# Substitutions in a minibinder against a SnoaL-like domain-containing protein

The target is a SnoaL-like domain-containing protein.

Target sequence: MTSRGAPRGLEGGSHRNTAGGAIVTSPRDVVLNAWKTFSSRDPERIAALFAEDAEWIAPKGNATAIALDHTDHMKGSHQIGRFIAQEMHRLFSEIDIAFRGVYVDGDVVIVEERMRATLPGGKPYENEYCFVFEVVGDRIRQVREYMDTRKGWRMVFDEGL

Starting binder: MADPTDRDIEVLKEAQREARRATSPEEVERARREFLARHPGAPPRILRIATKMFERRLAELRQ

In silico complex, binder last:
């Protein structure tokens, strides 16, 4: 899932270091910066946004995972980085993201988005997603991804099957 | 349109895995034949989706 949107720029960043903790960056800023970085197509830069043991949990049996022969439950920052930077692009090209909302509750950040893309063969793809990010320090520890799974199946595997 | 069953999903996961493992057109063709032989009772709709997975892999390897 790659964000092409232009999130609000950083307001000058966090200036504090807290003894015994990570650099104090708000969870919102962590997630917004991650979204900007996803478009870099750099697996190491993207992996660095996540805790080493981070998990990304998507709906079981979702069409994207099946079409890519990829797990719907990624474990580890490097698997996540490779997927975002490289593997997802075997299915989605010309990705265009529109944010519908960004919400924060403590260390939890929720992002709603509509994604448009082009599937193999030139077919259009569109779906709506909600991501729940759990942030620990300056890194993402867990992402729970939700989507319209029926729409995803129809768009990826043809509506007239 | 009916949603796929859990079994249908597992059948499709197998098809895609086998298609992605193939590295030549000949291997794709073999994988498809063996896949169909393992699933004689799969619903026709599921077999059509699986066939498209093999066809897409074949097209990729021809590029």
């Amino acid at each position: 899932m790659t964000s092409r949107g232009a999130p609000r720029g950083l307001e000058g960043g966090s200036h504090r270091n807290t003894a015994g903790g990570a650099i104090v960056t708000s969870p919102r800023d962590v997630v917004l910066n991650a979204w900007k970085t996803f478009s870099s197509r750099d697996p190491e830069r993207i992996a660095a946004l996540f805790a080493e043991d981070a998990e990304w949990i998507a709906p079981k049996g979702n069409a994207t995972a099946i079409a890519l022969d990829h797990t719907d439950h990624m474990k580890g920052s490097h698997q996540i980085g490779r997927f975002i930077a490289q593997e997802m692009h075997r299915l989605f090209s010309e990705i265009d993201i529109a944010f519908r909302g960004v919400y924060v509750d403590g260390d939890v950040v929720i992002v709603e988005e509509r994604m448009r893309a082009t599937l193999p063969g030139g077919k259009p793809y569109e779906n709506e997603y909600c991501f729940v990010f759990e942030v620990v320090g300056d890194r993402i520890r867990q992402v729970r991804e939700y989507m319209d799974t029926r729409k995803g199946w129809r768009m990826v595997f043809d509506e007239g099957l | 349109m009916a949603d796929p069953t859990d079994r249908d999903i597992e059948v499709l996961k197998e098809a895609q895995r086998e298609a992605r493992r193939a590295t030549s057109p000949e291997e794709v063709e073999r994988a498809r034949r063996e896949f169909l032989a393992r699933h004689p009772g799969a619903p026709p709709r599921i077999l059509r989706i699986a066939t498209k997975m093999f066809e897409r892999r074949l097209a990729e390897l021809r590029q």

All structures and outcomes here come from comparing computed models, not from measurements.

## Round 1: R to I at position 56

With this substitution, the binder is predicted to bind far less tightly than the starting design, our first template. Binder R56, in helix 3, lies against target P120. Shorter, branched isoleucine may not reach that far, though the variant cannot be placed reliably.

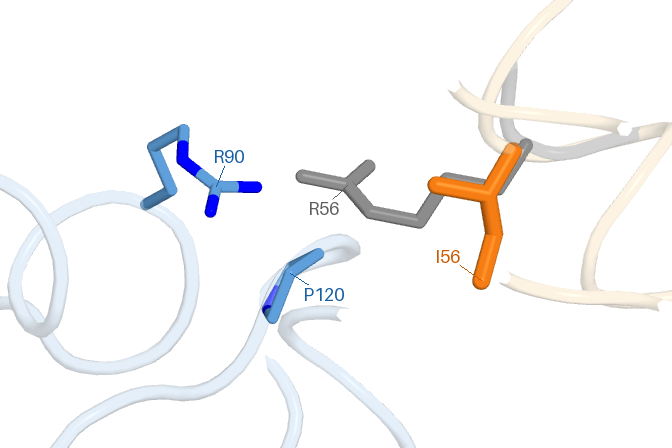
R to I at position 56, overlaid on the earlier pose near target R90 and P120, with the old side chain gray, the new orange and target residues blue. Throughout, dashed lines are the polar contacts of just the one model drawn; some don't hold up in repeat predictions, and the text doesn't count them.

## Round 2: R to M at position 17

Relative to the template, predicted binding deteriorates sharply. Binder R17, in helix 1, rests on target D69. Losing a positive charge beside that acid could be the cause, but where the methionine sits is uncertain.

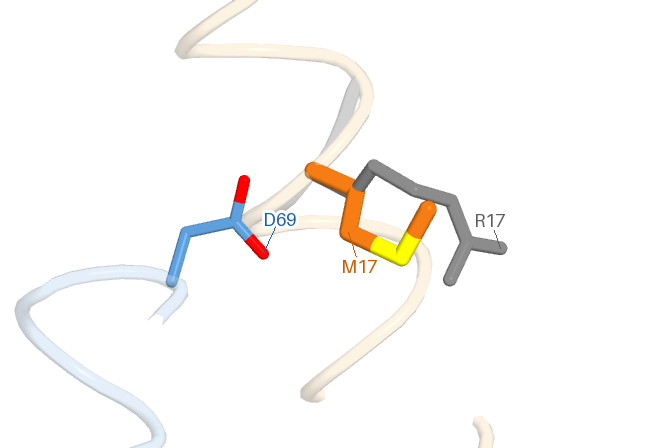
R to M at position 17, overlaid on the earlier pose near target D69.

## Round 3: I to D at position 9, R to Y at 17, R to M at 45

This combination is predicted to reduce affinity, and it yields no dependable pose. In the template, helix 1's I9 touches target W153, R17 meets target D69, and helix 3's R45 has no stable partner. Aspartate would suit an aromatic face poorly, but the effects cannot be separated.

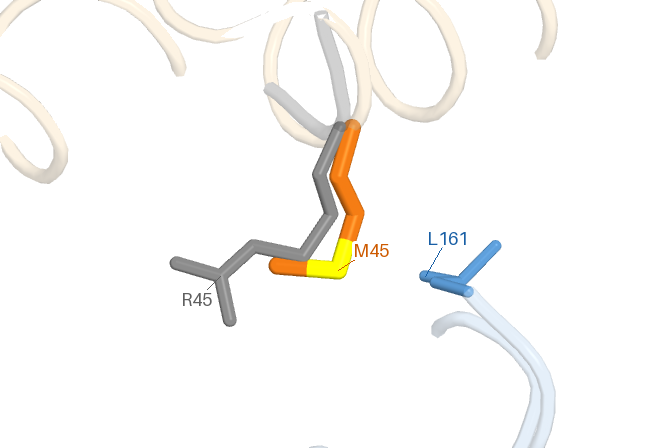
R to M at position 45, overlaid on the earlier pose near target L161.

## Round 4: L to D at position 12, K to N at 52

One would expect this variant to bind much more weakly. Binder L12, in helix 1, sits against target W153, while K52 in helix 3 makes no lasting contact. I suspect the charge replacing a hydrophobic contact, although the new arrangement is unresolved.

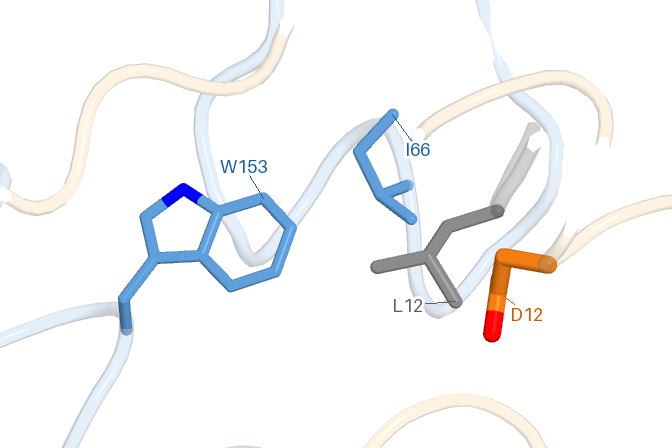
L to D at position 12, with target I66 and W153.

## Round 5: L to E at position 12, R to K at 20, R to L at 45

These substitutions greatly weaken modelled binding and leave the pose uncertain. Binder R20, in helix 1, touches target D69 but lies near the like charge of target R90, and lysine keeps that charge. Again an acid replaces the leucine facing target W153, a plausible but unisolated cause.

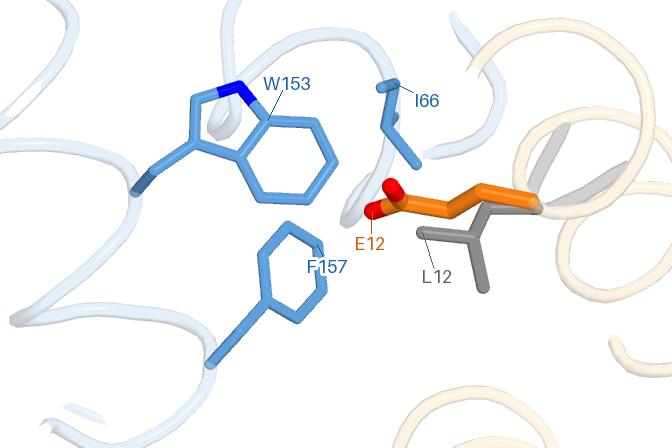
L to E at position 12, overlaid on the earlier pose near target I66, W153 and F157.

## Round 6: K to F at position 52

Phenylalanine here makes predicted binding weaker. Binder K52 has no regular partner and the variant has no trustworthy placement, so contacts do not explain the loss. The starting design remains the template.

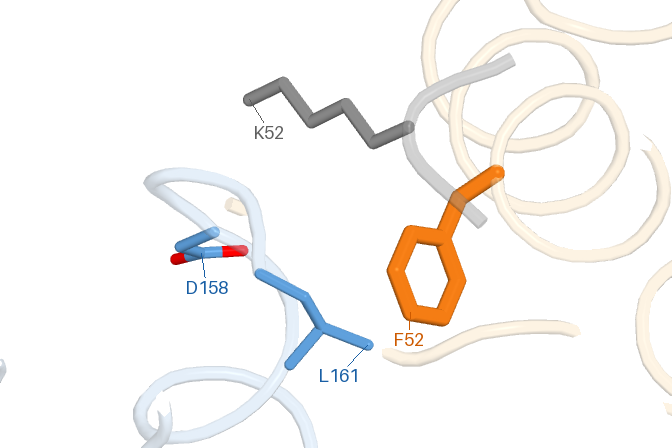
K to F at position 52, with target D158 and L161.

## Round 7: M to S at position 1, D to M at 3, K to R at 13

With these substitutions, the binder is predicted to bind far more tightly, and it becomes the template. In the opening loop, S1 keeps the backbone hydrogen bond to target R150. M3 trades aspartate's salt bridge with R150 for packing against target R150 and W153.

In helix 1, R13 still touches target I66, and adds a hydrogen bond to the target's H70 backbone and a salt bridge with its D72. Arginine's broad guanidinium group suits such multiple partners, but the credit belongs to the whole set.

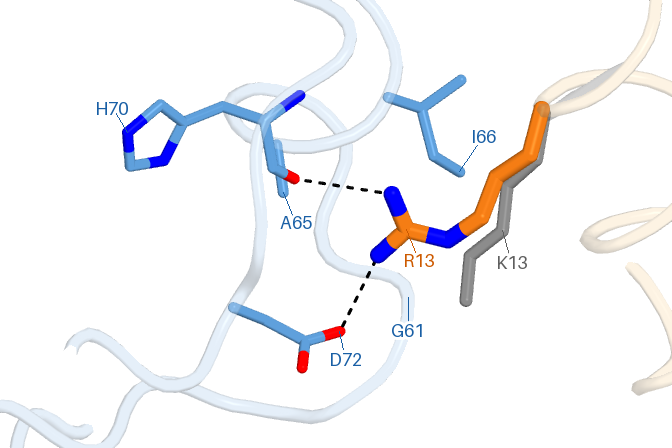
K to R at position 13, with target I66, H70 and D72.

## Round 8: R to Q at position 45

Predicted binding improves, and Q45 joins the template. Where arginine finds no consistent partner, glutamine hydrogen-bonds to target W153 and D158, probably because its shorter side chain ends in an amide that both donates and accepts.

Elsewhere, binder I9 gains packing against target W153, and binder L12 against target I66. Binder Q16 moves its hydrogen bond from the target's A67 backbone to that of I66, and binder M53 leaves target F157.

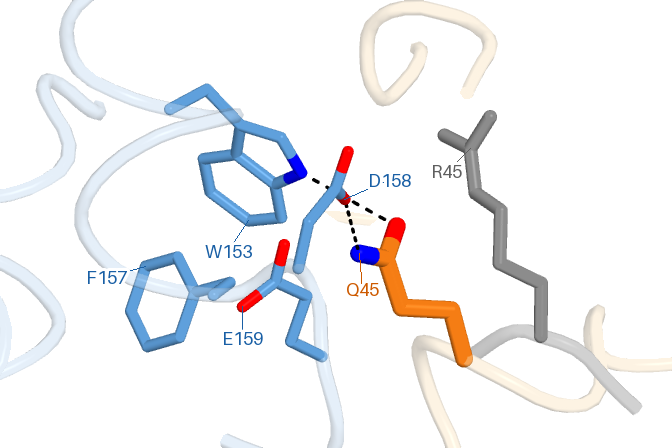
R to Q at position 45, with target W153, F157, D158 and E159.

## Round 9: Q to N at position 16

This substitution is predicted to reduce affinity severely. Asparagine at this helix 1 site still touches target D69 but loses the hydrogen bond to the target's I66 backbone, presumably because it is a methylene shorter. Target W153 also loses binder I9's packing and binder Q45's hydrogen bond.

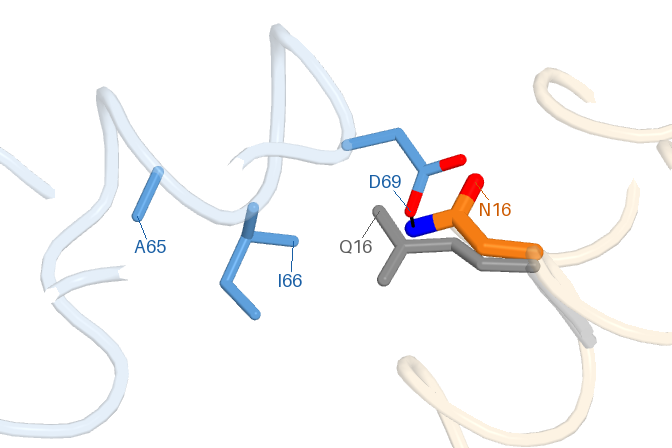
Q to N at position 16, with target A65, I66 and D69.

## Round 10: Q to A at position 16, M to K at 53

One would expect this variant to bind more tightly, and both substitutions carry forward. A16 stays against target D69 but gives up the bond to the target's I66 backbone. In helix 3, where methionine only grazes I66, K53 now supplies that bond, along with packing and a salt bridge to D69. Lysine seems to take over glutamine's job, perhaps using room that alanine frees.

Binder R48 also gains a salt bridge with target E159, while binder R20 loses its bridge to target D69 and binder I46 leaves target W153.

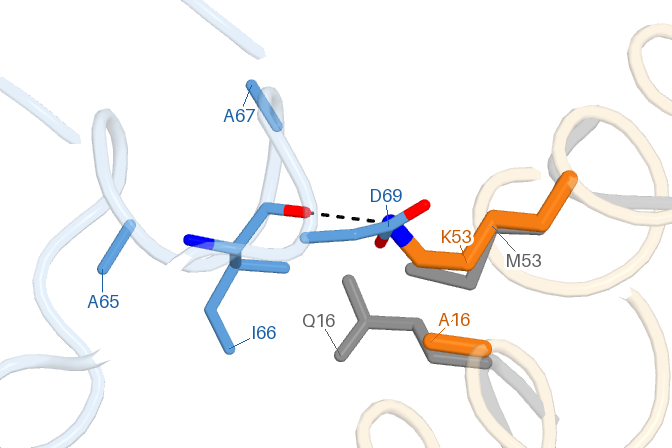
Q to A at position 16 and M to K at 53, with target I66 and D69.

## Round 11: L to E at position 12, R to H at 20, R to G at 48

These substitutions markedly weaken predicted binding, and no reliable pose emerges. Binder L12 now lies against target I66 and W153, an unfriendly setting for glutamate, while R20 has no steady partner. Glycine cannot keep the salt bridge to target E159 and may loosen helix 3. Any of these could contribute.

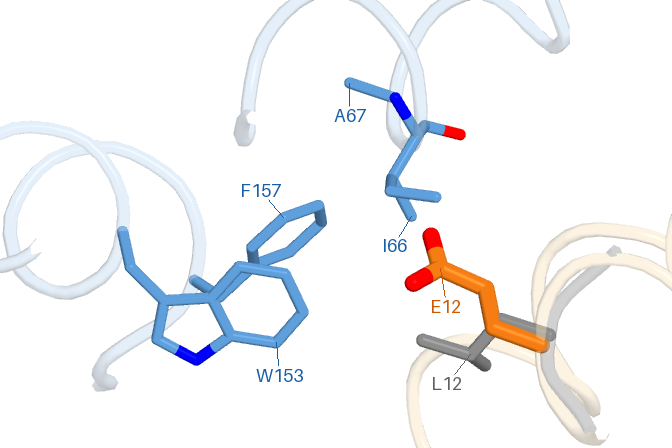
L to E at position 12, overlaid on the earlier pose near target I66 and W153.

## Round 12: K to M at position 53

Restoring methionine makes modelled binding weaker. It settles on target F157, abandoning lysine's bonds to target I66 and D69. The pose shifts, and binder M3 leaves target R150 and W153 for L161. This isolates lysine's advantage alongside A16, most likely its charged tip.

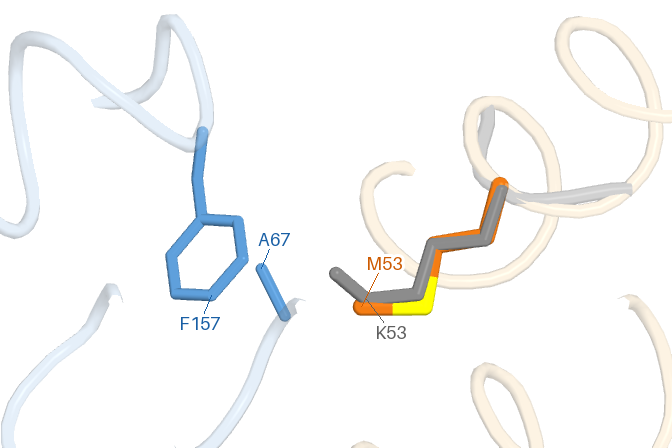
K to M at position 53, with the old binder overlaid on the new pose near target A67 and F157.

## Round 13: Q to L at position 45, I to Y at 49, K to L at 53

With these helix 3 substitutions, the binder is expected to bind far less tightly. In a shifted pose, Y49 retains isoleucine's contacts with target W153 and F157 and hydrogen-bonds to target D158. However, L45 disengages and L53 moves to F157. Leucine side chains cannot hydrogen-bond, and the lost polar links probably outweigh the new ones.

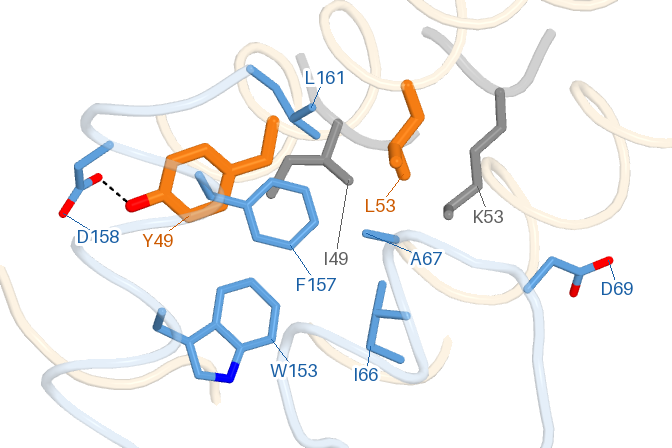
I to Y at position 49 and K to L at 53, with target I66, D69, W153, F157 and D158.

## Round 14: M to L at position 3, R to Y at 13, L to I at 58

Against the template, computed binding deteriorates steeply. L3 keeps methionine's partners, and position 58 in helix 3 stays off the interface. Y13 touches target I66 and hydrogen-bonds to target D72, but lacks the salt bridge and the bond to the target's H70 backbone, making it my main suspect. Binder L12 also loses target W153.

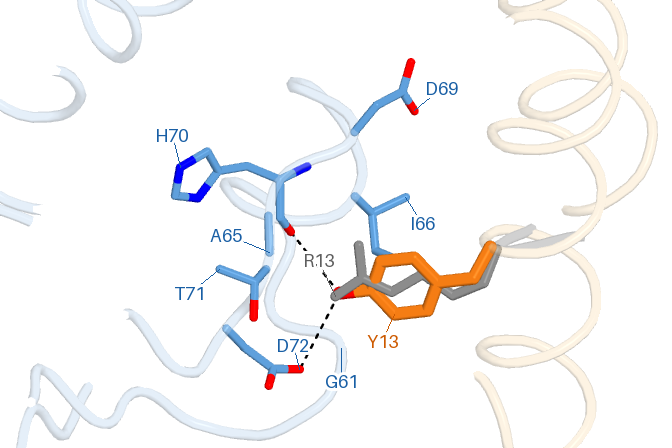
R to Y at position 13, with target I66, H70 and D72.

## Round 15: I to V at position 9, R to K at 48, I to V at 49

This set is predicted to reduce affinity greatly. K48 preserves the salt bridge to target E159. V9 keeps target G61 but loses I66 and W153, and V49 keeps target F157 but loses W153. Binder M3's packing and Q45's hydrogen bond to that tryptophan go too, suggesting that smaller side chains leave it poorly enclosed.

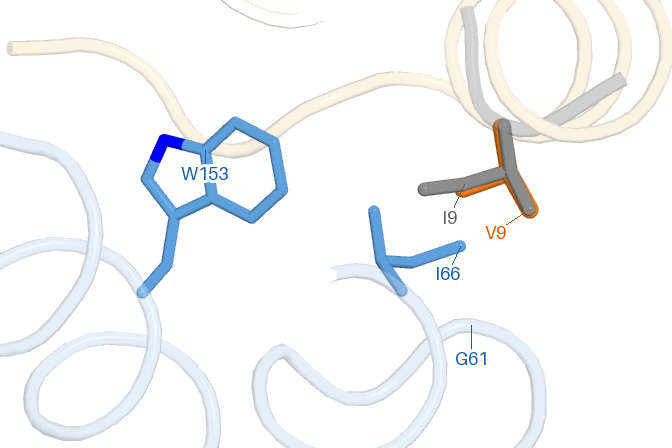
I to V at position 9, with target G61, I66 and W153.

## Round 16: L to Y at position 12, I to L at 49

One would expect this pair to bind far more weakly. L49 still meets target W153 and F157, but Y12 keeps only target I66, losing W153. Binder A16 leaves target D69, and binder K53 loses its bond to the target's I66 backbone. The bulky ring may disturb the fit, though leucine's different branching could also matter.

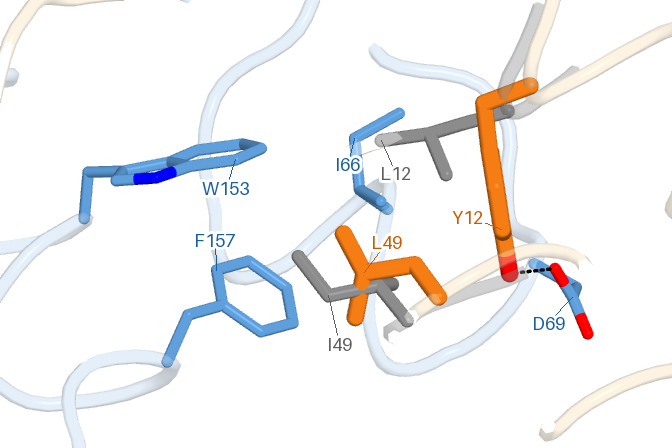
L to Y at position 12 and I to L at 49, with target I66, D69, W153 and F157.

## Round 17: L to I at position 58

This substitution leaves predicted binding about unchanged, and the template stays. Neither side chain steadily contacts the target, though binder K52 gains a salt bridge with target E159. The loss in round 14 therefore probably arises at position 3, 13 or both.

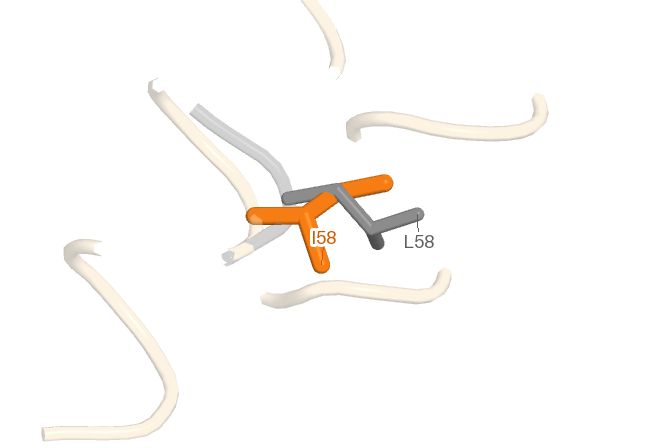
L to I at position 58, with no target residue near enough to draw.

## Round 18: S to M at position 1, M to D at 3, Q to R at 45

Returning to these starting residues makes predicted binding much weaker. M1 touches target D158 without serine's hydrogen bond, and D3 keeps target R150 but loses W153. R45 forfeits glutamine's bonds to target W153, D158 and the F157 backbone, and binder R48 loses its bridge to target E159. Round 8 suggests that position 45 accounts for part of the loss.

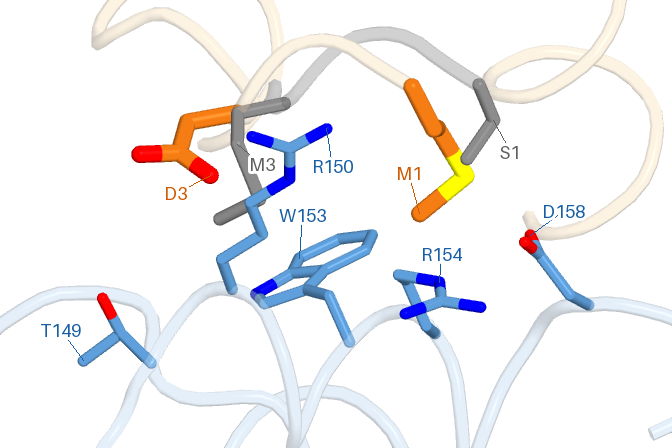
S to M at position 1 and M to D at 3, with target R150, W153 and D158.

## The final design

The best design is the round 10 template, predicted to bind far more tightly than the start. Its new residues are S1, M3, R13, A16, Q45 and K53.

Final binder: SAMPTDRDIEVLREAAREARRATSPEEVERARREFLARHPGAPPQILRIATKKFERRLAELRQ

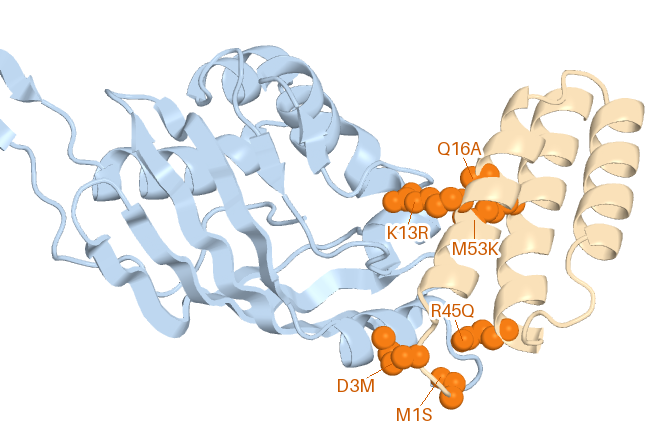
The final complex, with the target pale blue, the binder pale orange and side chains that differ from the start as orange spheres.

## What this target wants from a binder

The predictions favor a close hydrophobic fit around target W153, supplied by binder M3, P4, I9, L12 and I49. Binder I9 and L12 also cover target I66, and binder I49 covers target F157.

Around that core, they favor polar side chains of the right reach. Binder R13 engages target H70 and D72, binder Q45 bonds to target W153, F157 and D158, and binder K53, alongside A16, links target I66 and D69. Binder S1 and R48 meet the target's acidic D158 and E159, respectively.

Single substitutions argue against binder N16, M17, R45, F52, I56 and, alongside A16, M53. Less directly, combined substitutions argue against acids at 9 or 12, tyrosine at 12 or 13, valine at 9 and 49, and leucine at 45 and 53.